Reshaping a nanobody against a bacterial DUF5615 protein

We start with a 124-residue nanobody, modelled with its loops spread across a helix and the neighbouring strands of our target, a bacterial DUF5615 domain-containing protein.

Here is the target: MRCLANENFPLSSVHLLRQAGYDVTSIIQEMPGATDHEVLARASREKRIVLTFDRDYGALVYRMRSPVPSGIVLFRFDPQTPEEPAQWLLRVLQQPGLFLEGKFTVIERERVRQRPL

And here is the starting binder: QVQLVESGGGLVQPGGSLRLSCAASGFHFFISAMNWVRQPPGKGLEWVSGISALLSKKTYADSVEGRFTIIRDNDKKMVYLQMTSLKTEDTAVYYCARESDDDPFSDPPELVVEGQGTQVTVSS

In silico complex, binder last:
């Protein structure tokens, strides 16, 4: 699984995902100030799953015909620590039969919901 | 197709106990929050209890807290409601419910009842 962490995704969570063996590109580190469209274009080209807190990615992909990445993960909670988003993602990835590729995935503390891209 | 099949209801005396079961299929059970709702005679549906996905955090209506326990078994795709200290006002048809996944952006998600339910009658 290859990811692209949007600017609002904490760097501490990027480090935890890399320590867990995932290939994570960070917008903070590689494209600071990139627009959402630029983020989606790179994720689509490199076949990466976008990690974000920005709800606008739904409109960009479903209504605005932006480039479609390998997947999108939207975190819908206020993190208590910078590590929490990675901890939740790792827990979700351990669920049998759950796939992030080709999906818009919304992670909340109570539930996970998905919609095809 | 999504299926929710409730069982385990019956007639009990006040102070008695029952365990309700719900067999689930046709959706991603492991990532779905699950709930129990009930319909008392002549009344609408009321929420009883819920259990979150992943961490299995349990919540209860004030009227049942301390008496009922919700449990999920992800391996068997089952949800249970362990009821103790039953009262006549607990008499109802009990349904398990899943959260709708039609719109992943909805807040809160709508609860969906799909089974026939199981009757619980608490009577002397």
């Amino acid at each position: 699984m290859r990811c692209l962490a949007n600017e609002n995704f904490p760097l501490s969570s990027v480090h935890l995902l890399r320590q867990a063996g995932y290939d994570v590109t960070s917008i903070i580190q590689e494209m600071p100030g990139a627009t959402d469209h630029e983020v989606l274009a790179r994720a689509s080209r490199e076949k990466r799953i976008v990690l974000t807190f920005d709800r606008d990615y739904g409109a960009l992909v479903y209504r605005m015909r932006s480039p479609v990445p390998s997947g999108i993960v939207l975190f819908r909670f206020d993190p208590q620590t910078p590590e929490e988003p990675a901890q939740w993602l790792l827990r979700v990835l351990q669920q049998p039969g759950l796939f992030l590729e080709g999906k818009f995935t919304v992670i909340e503390r109570e539930r996970v919901r998905q919609r095809p891209l | 197709q999504v299926q929710l099949v409730e069982s385990g209801g019956g007639l009990v005396q006040p102070g008695g106990s029952l365990r309700l079961s719900c067999a689930a299929s046709g959706f991603h059970f492991f990532i779905s929050a699950m709930n129990w709702v009930r319909q008392p005679p002549g009344k609408g549906l009321e929420w009883v209890s819920g259990i979150s996905a992943l961490l299995s955090k349990k919540t209860y209506a004030d009227s049942v807290e301390g008496r009922f326990t919700i449990i999920r078994d992800n391996d068997k795709k089952m949800v249970y409601l362990q009821m103790t200290s039953l009262k006549t006002e607990d008499t109802a048809v009990y349904y398990c419910a899943r959260e709708s996944d039609d719109d992943p952006f909805s807040d809160p998600p709508e609860l969906v009842v799909e089974g026939q339910g199981t009757q619980v009658t608490v009577s002397s």

Every structure and binding verdict you will meet is computed rather than measured. Numbering runs sequentially along each chain, without an antibody scheme.

The binder's L54 and L55 lean on the target's helical W88 and R91. Its I31 and A53 pair backbones with target V112 and E110, while its long, acidic third loop meets target arginines R76, R111 and R113.

Round one tries the replacements L54F, P104W and P109Y. The leucine lies on target W88, and both prolines on target R113. At first pass, the trio is predicted to hurt binding badly. No reliable placement emerges. Three aromatic rings may be too bulky, but we cannot single one out.

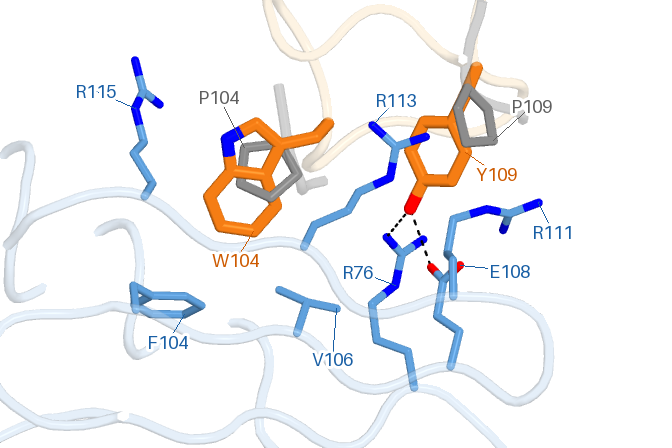
P104W and P109Y near target R76, R111 and R113, with old side chains gray, new ones orange and target residues blue. These views use one predicted model apiece and draw its polar contacts as dashes; the discussion ignores those that don't recur across predictions.

Round two tries L54Q, where the leucine touches target W88, R91 and Q95. This is expected to improve binding, and it becomes the running best. Glutamine still rests on target W88, hydrogen-bonds to E84 and R109, and pairs backbones with R109. Its amide probably satisfies polar partners that leucine cannot.

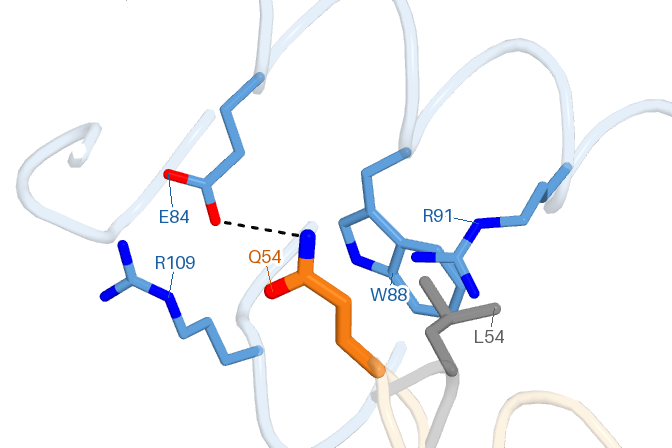
L54Q among target E84, W88 and R109, with the old binder laid onto the new pose.

Round three combines F30L, K58T and D101Q. F30 now lies against target W88 and R91, while the other two have no lasting contact. Carrying these, the nanobody is predicted to bind more strongly than the running best, so we keep all three. L30 meets target Q95 and adds a backbone hydrogen bond, and Q101 settles against target R113. Either could explain the gain.

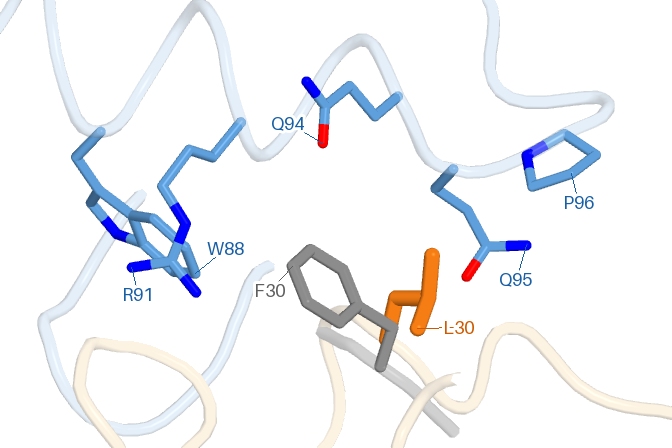
F30L beside target W88, R91 and Q95.

Round four tries I31Y and S52W. I31 nestles among target V92, Q95, L98 and V112, and S52 touches target E110. The variant shows reduced predicted binding. Tyrosine hydrogen-bonds to the target backbone at Q95 and P96, and tryptophan reaches target R109. But position 31 leaves target V92, and binder H28 and L30 lose packing against Q95, so the larger ring may displace its neighbours.

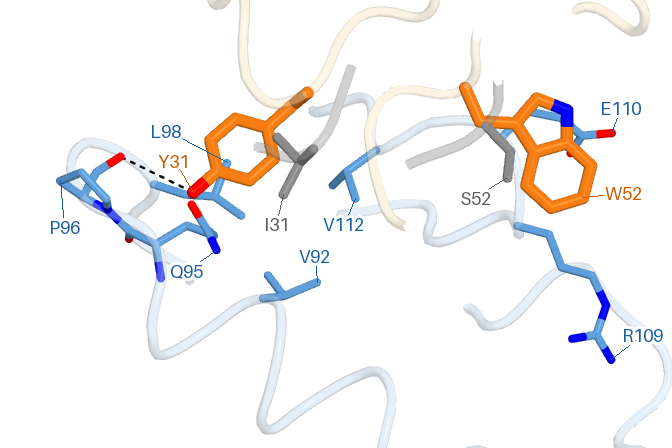
I31Y and S52W with target V92, Q95, R109 and E110.

Round five brings A53D, Q101D and D107E. A53 touches target W88 and E110, Q101 touches R113, and D107 forms salt bridges with R76 and R113. According to the structural model, binding decreases sharply. No convincing complex forms. Perhaps aspartate at 53 is unwelcome beside target E110, though the three effects are entangled.

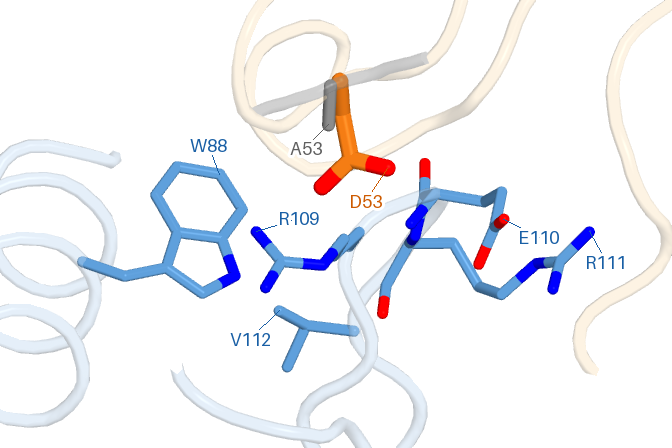
A53D near target W88 and E110, with the variant laid onto the earlier pose.

Round six pairs D103E with F105W. D103 makes a backbone hydrogen bond to target R113, and F105 sits on target F104 and V106. The pair is likely a major setback. The binder finds no dependable pose, possibly because tryptophan fits that hydrophobic patch awkwardly.

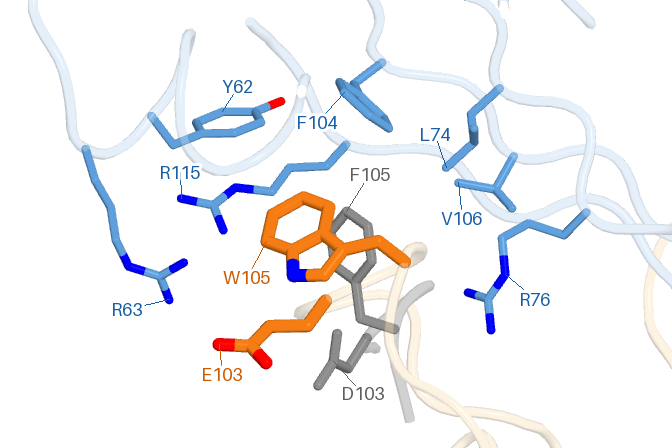
F105W and D103E near target L74, F104, V106 and R115.

Round seven tries I31D, S52W and S100Y. I31 occupies the target's patch around L98, S52 touches target E110, and S100 grazes target R113. On a quick look, modelled binding suffers greatly. We have no trustworthy contacts to read, but burying a charge at 31 is a plausible cost.

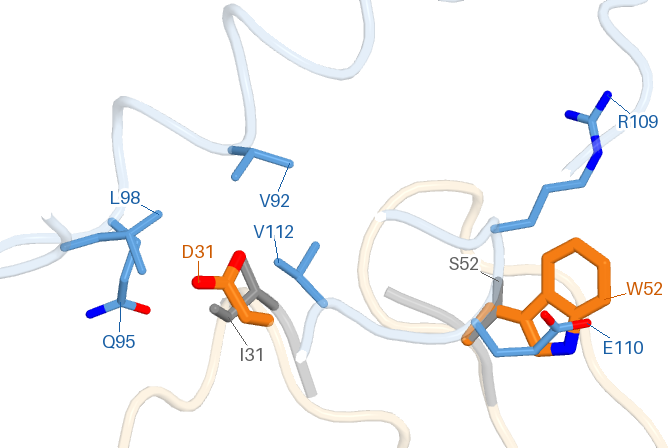
I31D and S52W near target L98, E110 and V112, with the variant laid onto the earlier pose.

Round eight makes one replacement, H28I, where histidine rests against target Q95 and hydrogen-bonds to it. This is expected to weaken binding greatly. Isoleucine touches target Q95 and L98, but the hydrogen bond goes, as do binder L30's bond and I31's contact with Q95. The polar ring may help seat this whole loop.

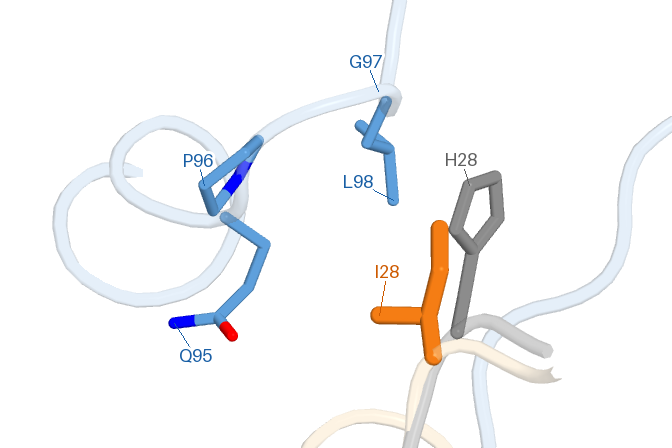
H28I beside target Q95 and L98.

Round nine tries Q54S, at the glutamine linking target E84, W88 and R109. Carrying serine, the nanobody is predicted to bind far more weakly than the running best. Its placement becomes uncertain. Polarity alone seems insufficient, as serine is probably too short to cover W88 or span those partners.

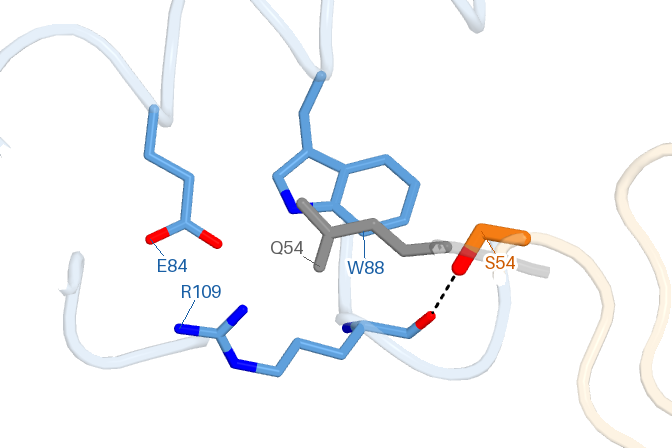
Q54S with target E84, W88 and R109.

Round ten pairs L30D with S106G. L30 holds target Q95, and S106 bonds to target R113 through both backbone and side chain. The variant shows reduced computed binding. Aspartate still touches Q95 without the backbone bond, and glycine keeps only the backbone bond to R113. Either loss could matter.

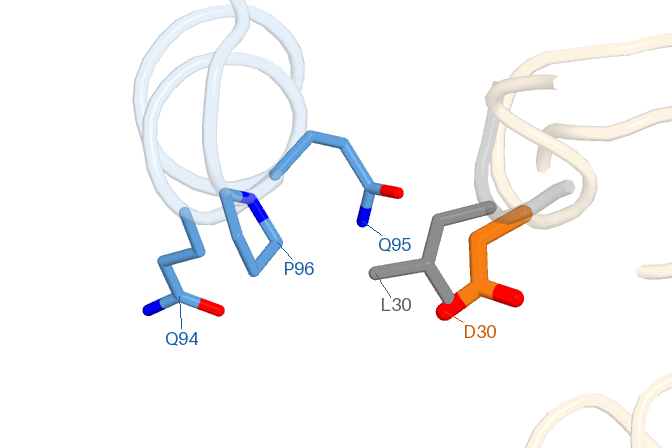
L30D beside target Q94, Q95 and P96.

Round eleven combines I31H, Q101D and P109Q, whose present residues touch the target's L98 patch, R113 and R111 respectively. In the model, binding decreases steeply. No credible arrangement appears, so contacts cannot tell us why, though position 31 again trades away its aliphatic side chain.

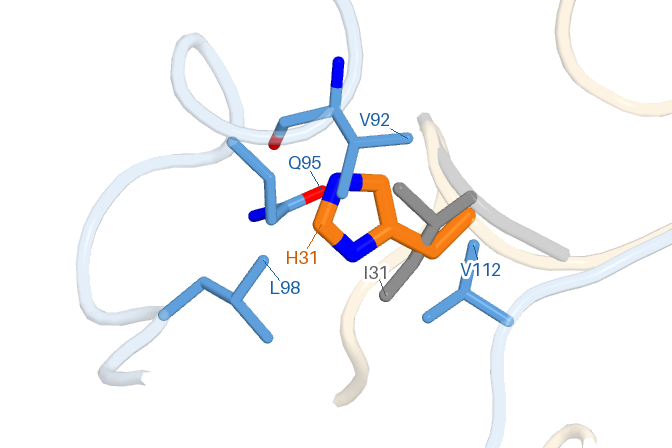
I31H among target V92, L98 and V112, with the variant laid onto the earlier pose.

Round twelve tries A33R and L55E. A33 pairs backbones with target E110, and L55 only brushes target R91. This is likely an improvement, and both carry forward. Arginine keeps the backbone bond, adds a salt bridge to E110, and lies against target R111 despite their like charges. E55 remains peripheral. The salt bridge is a tempting explanation, but neither replacement is tested alone.

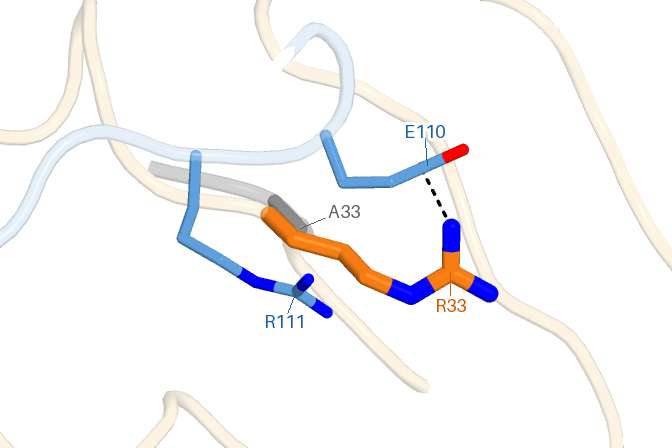
A33R beside target E110 and R111.

Round thirteen combines H28I, S32H and F105W. H28 touches target Q95, S32 skims E110, and F105 covers F104 and V106. At first pass, the set seems to hurt predicted binding. I28 adds target L98, H32 stays marginal, and W105 swaps target V106 for L74. Binder L30 again loses its bond to Q95, which may contribute.

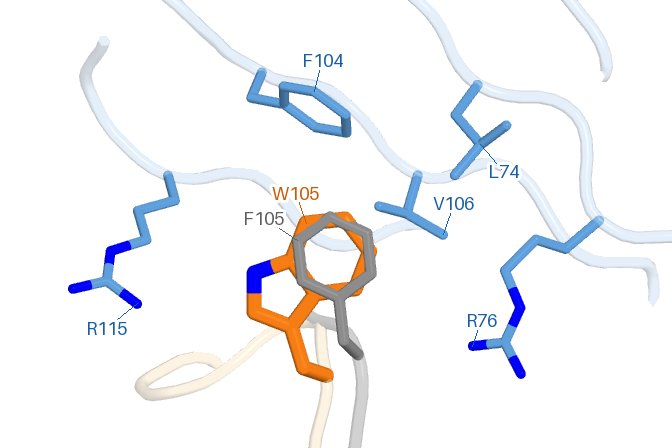
F105W among target L74, F104 and V106.

Round fourteen isolates D103E, at the aspartate with a backbone bond to target R113. This is expected to leave binding about as is, and the running best stands. Glutamate just grazes target R115 and P116, while binder P104 lets go of R113 and R115. Those contacts seem dispensable, which casts suspicion on F105W in round six, although the background differs.

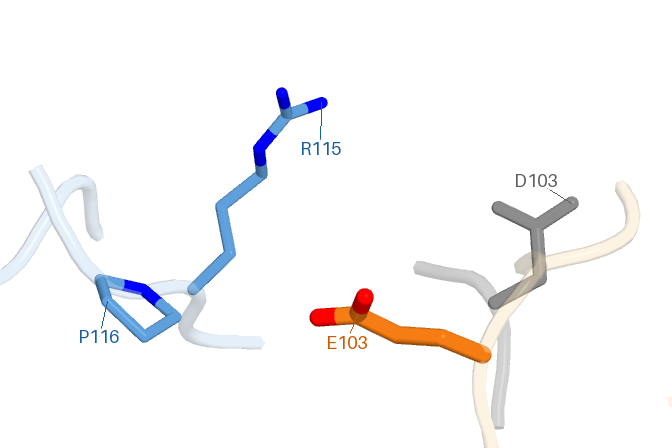
D103E near target R115 and P116, with the old binder laid onto the new pose.

Round fifteen tries A53V, E99Y and F105Y. A53 sits against target W88, E99 forms a salt bridge with R111, and F105 covers F104 and V106. The combination is likely a severe setback. No clear binding mode remains. Crowding, a lost charge pair or a buried hydroxyl could each be responsible.

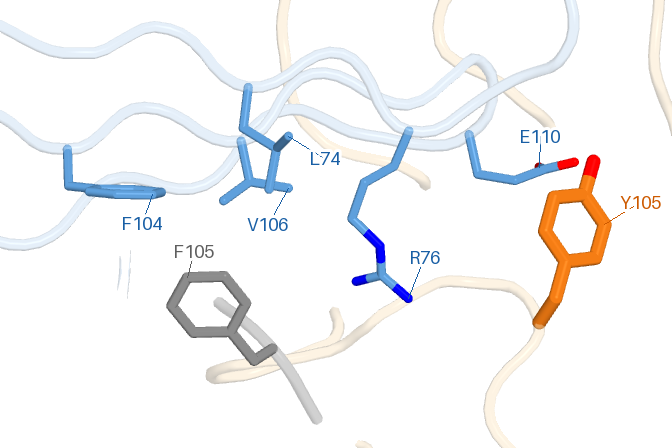
F105Y near target F104 and V106, with the variant laid onto the earlier pose.

So the overall best comes from round twelve, carrying F30L, A33R, L54Q, L55E, K58T and D101Q. It is predicted to bind far better than the start, with moderate confidence in its interface.

Here is its sequence: QVQLVESGGGLVQPGGSLRLSCAASGFHFLISRMNWVRQPPGKGLEWVSGISAQESKTTYADSVEGRFTIIRDNDKKMVYLQMTSLKTEDTAVYYCARESQDDPFSDPPELVVEGQGTQVTVSS

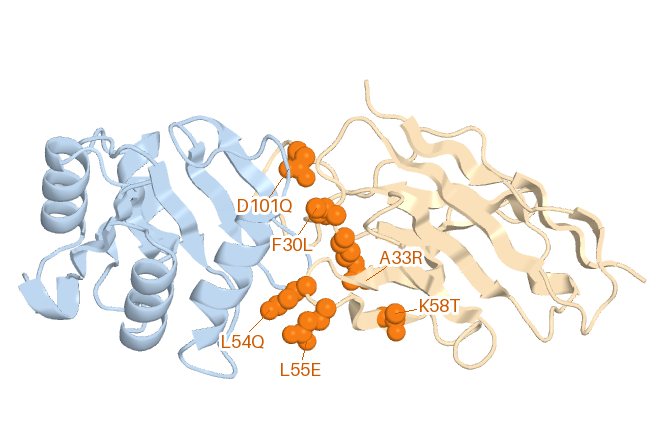
The whole final complex, with the target pale blue, the binder pale orange and side chains that differ from the start as orange spheres.

What does this target want? The predictions most directly favor a long, polar glutamine at binder position 54, reaching target E84, W88 and R109, and histidine at 28 beside target Q95. From grouped replacements, they more tentatively favor aliphatic residues at binder 30 and 31, arginine at 33 facing target E110, a small residue at 53, and phenylalanine at 105 on the target's hydrophobic strands. Binder E99, Q101, S106 and D107 supply acidic and polar partners for the target's arginines.

The predictions disfavor shortening position 54 or putting isoleucine at 28, along with combinations that put acids at 30, 31 or 53, enlarge 52 or 105, or replace the prolines at 104 and 109.